Interviewer: The target is immunity protein Imm1 from Micromonosporaceae, possibly just one domain of it.

Target sequence: MSYIVSWDGPSAEEPDRGNEVPVSTAQELDLVLDRVNAQAAAENLPYAVQIHQPGRHGAIMIGIGHPERSFVDWLDRSQPHGSGNRYATDPDLPPVSEAIAFDFYGDWTEMPPERTRISPERAREAAREYLHTGQQPSLAWVAG

Starting minibinder sequence: RRRKEHMIIRDKDGDEWAILHTTDVVEDGETKPIYLALVIKNASGEPEVIIITAEDFKNDFEVL

Computed backbone of the complex, before any changes:
């Protein structure tokens, strides 16, 4: 089963488009996310990364590149106007004092501190779970 | 703050959205676009990212 990992950044073939990289295994996913993390370090700006299955309605979006914080959004592509969207929160991780900006396909957006109450490690675990199951990961979800 | 130029659309409530990325979905044997959109103008000022189907894009949004 193949998934596409996408985020903003130069590509050799279309430098004005974001990256789209197919992955089929957790190991391939982790290699791509390591690449995004390296790009984030080089740009000093973390990225929003979308992971989806071609032709399917669900997608996960995660923050990659900040050393301490991430976000995890479940995007329900079958529901109108984002009504099925959820964001994950870790009740043991307090909100940060200052909002963290992420690159959303070239749009630099500050995420509210409540939305970044999840660690990079937990976000990557959620992405691997999505790849293994094809379904929304097991996290504490908030409508959003 | 935007680094890249995106297509901007407006919904029926007057909110404005930047189309960040387009992917595909297969429905009834037909490939259709799915749009990832970020709100850039809304009453709350809070960021929101949504998915817009091809049907909703056509029916519920105006390209600016």
């Amino acid at each position: 089963m193949s998934y596409i990992v996408s985020w903003d950044g130069p590509s050799a073939e279309e430098p004005d488009r974001g990256n789209e990289v197919p992955v089929s295994t957790a190991q391939e996913l982790d290699l791509v996310l390591d690449r995004v993390n390296a790009q984030a370090a080089a740009e000093n700006l973390p990225y929003a990364v979308q992971i989806h299955q071609p032709g399917r309605h669900g997608a996960i979006m995660i923050g990659i590149g900040h050393p301490e914080r991430s976000f995890v959004d479940w995007l329900d592509r079958s529901q109108p106007h984002g009504s099925g969207n959820r964001y994950a929160t870790d009740p043991d991780l307090p909100p940060v004092s200052e909002a963290i900006a992420f690159d959303f396909y070239g749009d630099w957006t500050e995420m509210p501190p409540e939305r970044t109450r999840i660690s990079p490690e937990r976000a990557r675990e959620a992405a691997r779970e999505y790849l293994h199951t094809g379904q929304q990961p097991s996290l504490a979800w908030v409508a959003g | 703050r935007r680094r890249k130029e995106h297509m901007i659309i407006r919904d029926k409530d007057g909110d404005e959205w930047a189309i960040l990325h387009t992917t595909d979905v297969v429905e009834d044997g037909e490939t259709k676009p799915i749009y990832l959109a970020l709100v850039i103008k809304n009453a709350s000022g809070e960021p929101e990212v949504i998915i817009i189907t091809a049907e909703d894009f056509k029916n519920d949004f105006e390209v600016l």

Designer: Every structure and binding outcome here is a computational prediction, not a measurement.

Interviewer: Should I expect the binder change T23S to boost binding?

Designer: Yes, a boost is likely, and this becomes the current lead. On the binder's second strand, threonine rests against target H52, which the smaller serine only grazes. Binder H21 gains hydrogen bonds to target S6 and Q50 while losing its packing against E20, so removing the methyl group may let the strand settle differently.

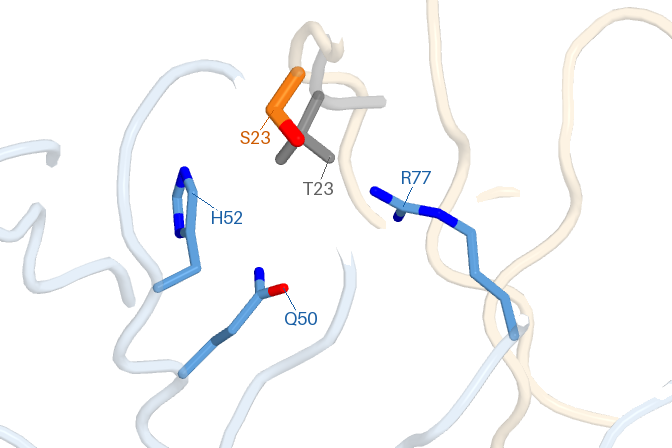
T23S near target Q50, H52 and R77, with the old side chain gray, the new one orange and target residues blue. In every panel, a dashed line is a polar contact in that particular model; the text counts only contacts that most of the models share.

Interviewer: I'm tempted to drop V49W. Would that mean missing a better binder?

Designer: No, drop it; predicted binding declines. Valine on the fourth strand contacts target L75 and F104. Tryptophan keeps F104 and reaches target M61, T109 and M111, but leaves L75, and binder H6, L36 and D60 lose contacts. Its bulk may disturb the surrounding fit.

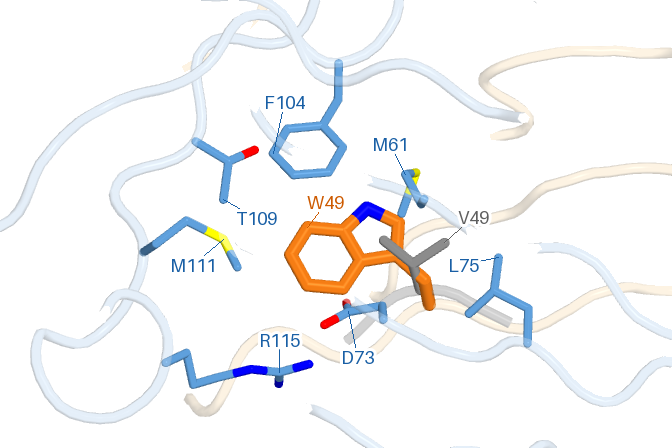
V49W among target M61, L75, F104, T109 and M111.

Interviewer: Does the R1K variant hold on to the target more tightly?

Designer: Seemingly not; its predicted grip stays similar, so arginine stays. Both residues at the binder's tip lie against target W108. Lysine loses the backbone hydrogen bond there, apparently at little cost.

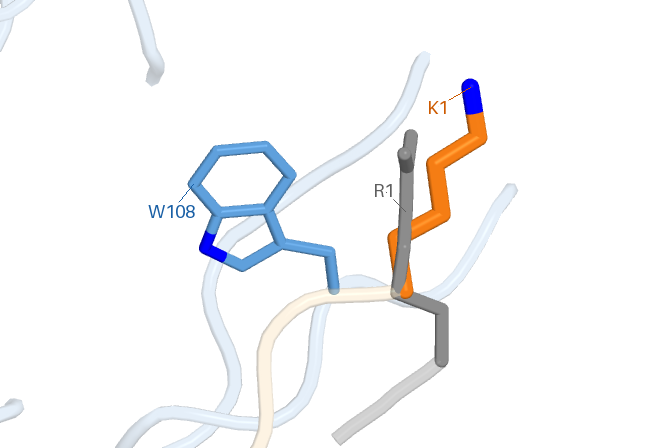
R1K beside target W108.

Interviewer: Is H6G expected to keep, gain or lose binding?

Designer: It is likely to lose a great deal. This loop histidine touches target Y105 and hydrogen-bonds to its backbone. Glycine yields no reliable bound arrangement, plausibly because it removes that anchor and makes the loop more flexible.

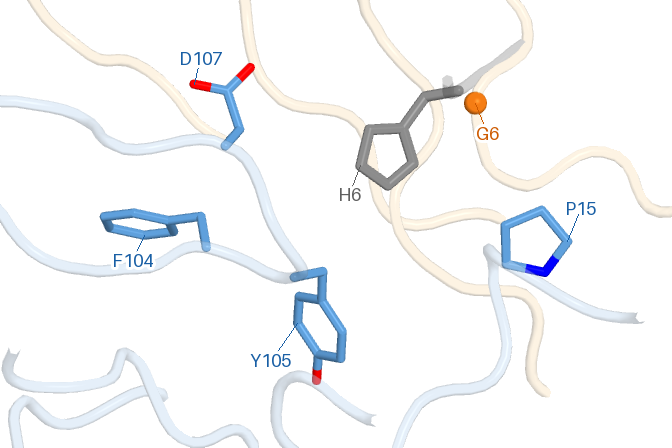
H6G laid onto the earlier design's pose, near target P15, F104, Y105 and D107.

Interviewer: Should I expect a boost from L20D?

Designer: No, expect a steep decline. Leucine on the second strand nestles against target F104 and Y105. With aspartate, the binder cannot be placed with confidence. Burying a charge against those aromatic rings is probably costly.

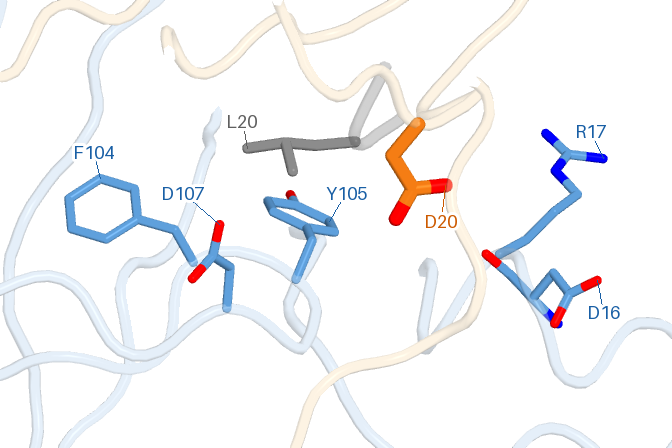
L20D with target D16, R17, F104, Y105 and D107.

Interviewer: Would I miss a better binder by dropping T22I?

Designer: Yes, keep it; it is predicted to bind better and joins T23S in the current lead. This second-strand position retains its backbone hydrogen bond with target D16, trading threonine's additional hydrogen bond for packing against D16 and R17. Even charged residues offer carbon surfaces, which may suit isoleucine. Binder H21 also swaps its bonds to target S6 and Q50 for packing against G18 and E20, and binder S23 gains a hydrogen bond to that glutamate.

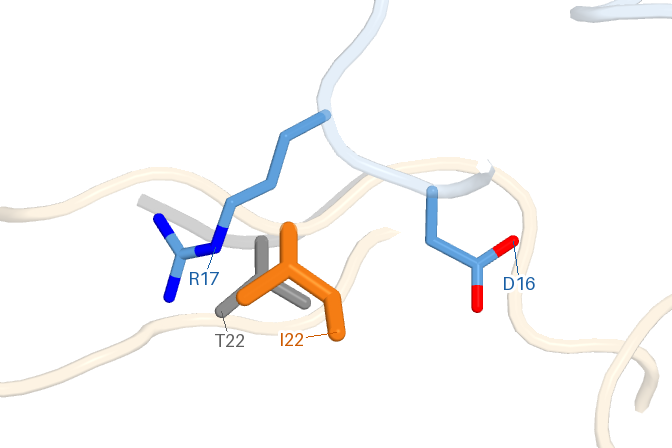
T22I beside target D16 and R17.

Interviewer: Does I22Q grip the target more tightly?

Designer: Seemingly not; its modelled grip loosens, so isoleucine stays. Glutamine makes a backbone hydrogen bond to target R17, but loses the backbone pairing with D16 and the packing against both. A branched, nonpolar side chain may hold the strand in place better.

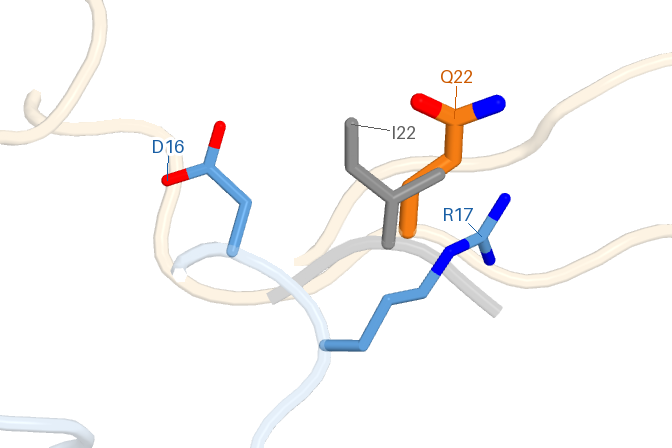
I22Q beside target D16 and R17.

Interviewer: Would H21E keep, gain or lose binding?

Designer: It is likely to lose heavily. This second-strand histidine fits among target S6, R17, G18, E20 and Y105, hydrogen-bonding to E20. Glutamate bonds to target S6 and Q50 but puts a negative charge near E20, and binder I22 loses its hold on target D16. Repulsion probably outweighs the new bonds.

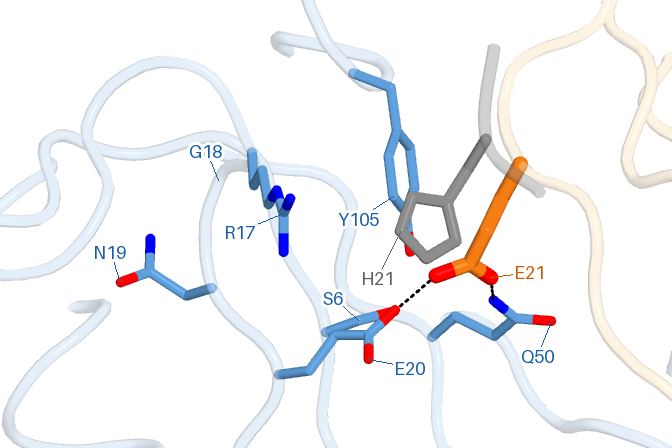
H21E among target S6, R17, G18, E20, Q50 and Y105.

Interviewer: Should I expect D24F to improve binding?

Designer: No, expect a large decline. Aspartate on the second strand forms a salt bridge with target R17 in the current lead. Phenylalanine cannot, and binder I22 also loses its packing against R17. A new backbone hydrogen bond with target G55 apparently fails to compensate.

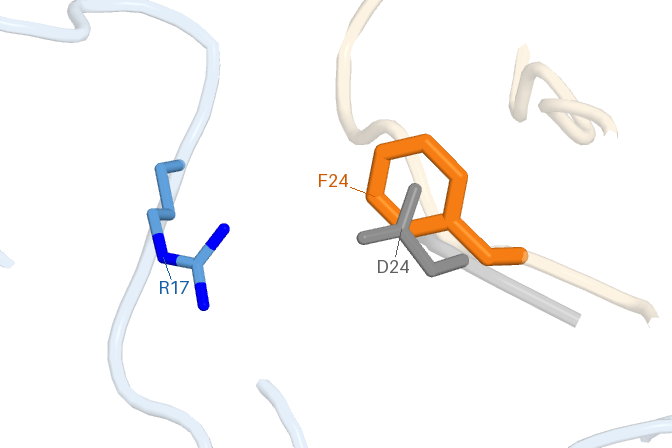
D24F beside target R17.

Interviewer: I'm tempted to leave out F61V. Would I miss a better binder?

Designer: No, drop it; predicted binding falls sharply. This loop phenylalanine leans against target H81, whereas valine makes no lasting contact with the target. It is probably too short to replace the ring.

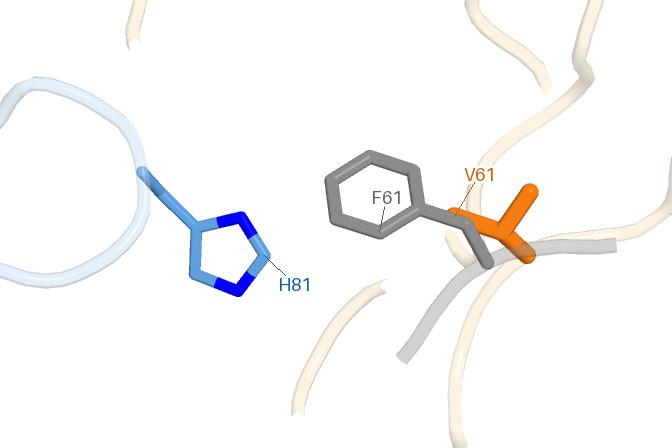
F61V beside target H81.

Interviewer: Does the D24Y variant hold on more tightly?

Designer: Seemingly not; its computed grip is far looser. Like phenylalanine, tyrosine exchanges the salt bridge to target R17 for a backbone bond with G55. Both results suggest that the negative charge matters, though aromatic bulk could also hurt.

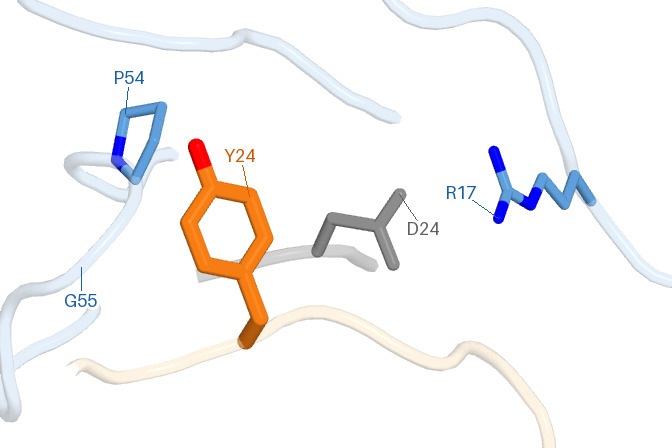
D24Y near target R17, P54 and G55.

Interviewer: What is expected of I51A: binding kept, gained or lost?

Designer: Likely lost. Isoleucine on the fourth strand touches target L75 and R77, while alanine reaches only R77. The missing nonpolar contact may explain the decline, although contacts shift elsewhere too.

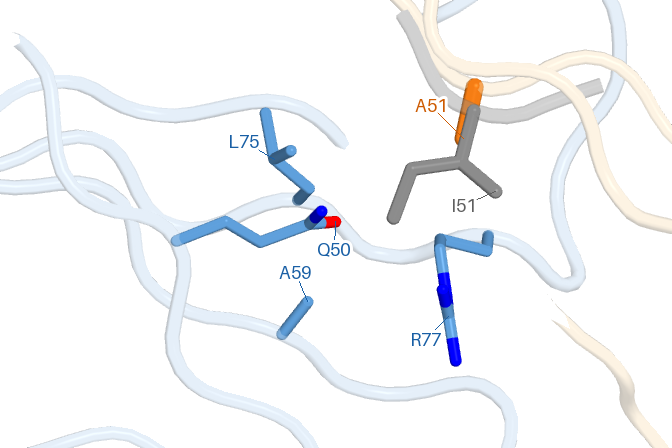
I51A with target Q50, A59, L75 and R77.

Interviewer: Should I expect L20E to boost binding?

Designer: No, expect a severe decline. As with aspartate, no dependable complex emerges once leucine's contact with target F104 and Y105 is taken away. Extra length does not appear to make an acid acceptable there.

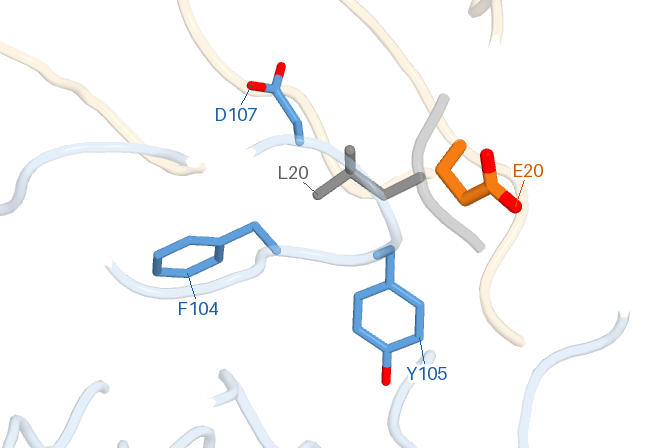
L20E near target F104, Y105 and D107.

Interviewer: Would dropping F61Q mean missing a better binder?

Designer: No, drop it; it is predicted to be far worse, and its placement is uncertain. Glutamine is longer than valine yet also fails to replace phenylalanine, suggesting that target H81 favors a broad aromatic face.

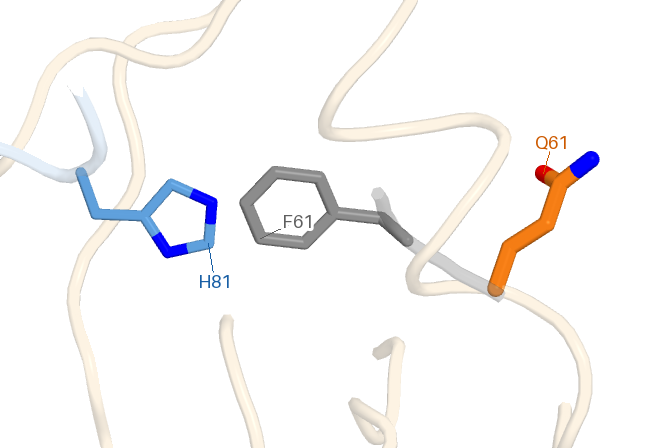
F61Q beside target H81.

Interviewer: Does R2L tighten the binder's hold?

Designer: Seemingly not; the predicted hold weakens greatly. Arginine in the opening loop lies against target D107, while leucine merely brushes G106. Losing a positive charge near an acid may matter, but no salt bridge is modelled there, so the contacts do not fully explain so large a loss.

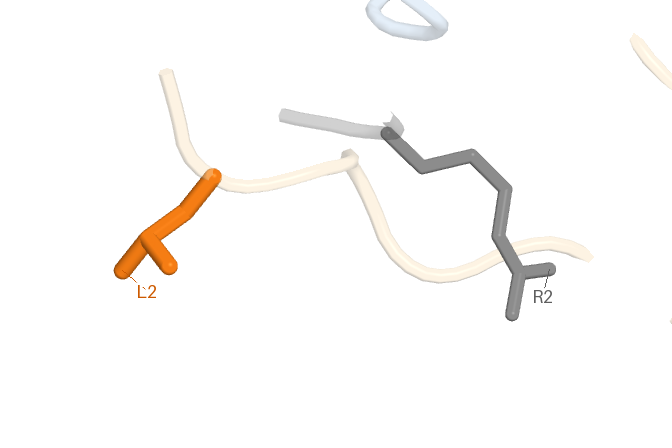
R2L with the old binder laid onto the new pose and no target residue close enough to draw.

Interviewer: Is L20I expected to keep, gain or lose binding?

Designer: It is likely to gain, and it enters the current lead. Isoleucine preserves the nonpolar contact with target F104 and Y105. Elsewhere, binder K4 gains a hydrogen bond to the backbone of target S11, and binder H6 and L36 gain packing against target P15 and Q50, respectively, while binder V25 and V26 lose contacts. The different branching may seat the binder better, though the local contacts alone do not show why.

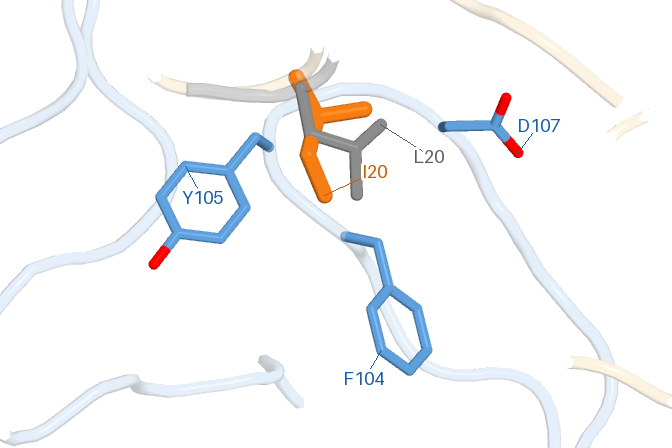
L20I near target F104, Y105 and D107.

Interviewer: Which design comes out best overall?

Designer: The one carrying L20I, T22I and T23S. It is predicted to bind far better than the start, with a confidently modelled interface.

Final sequence: RRRKEHMIIRDKDGDEWAIIHISDVVEDGETKPIYLALVIKNASGEPEVIIITAEDFKNDFEVL

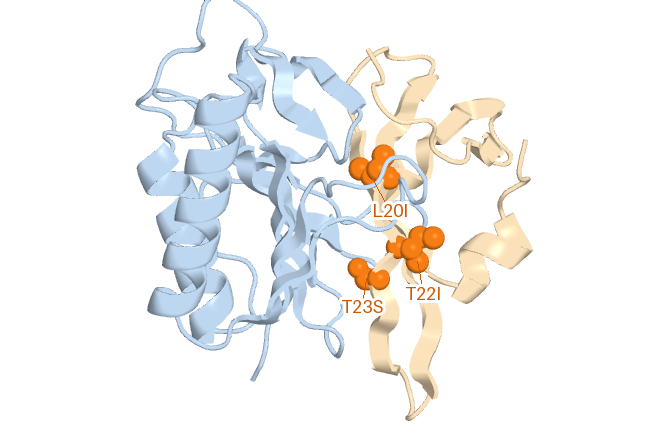
The whole final complex, with the target pale blue, the binder pale orange and the side chains changed by L20I, T22I and T23S as orange spheres.

Interviewer: What does this target want from a binder?

Designer: The predictions favor a closely fitted second strand. That means isoleucine at binder position 20 against target F104 and Y105, histidine at 21 beside target E20, isoleucine at 22 against target D16 and R17, and a small serine at 23. Aspartate is preferred to aromatics at 24, although its salt bridge is not among the final design's contacts.

Around that strand, they favor arginine at binder position 2 near target D107, histidine at 6 for the backbone of target Y105, compact valine at 49 by target F104, isoleucine at 51 reaching target L75, and phenylalanine at 61 against target H81. Binder R3 and K4 also form salt bridges with target D8, though no trial tests them.

The predictions argue against acids at binder positions 20 and 21, glutamine at 22, tryptophan's bulk at 49, and smaller side chains at 2, 6, 51 and 61. New contacts alone are a poor guide, since several variants gain some and still lose predicted binding.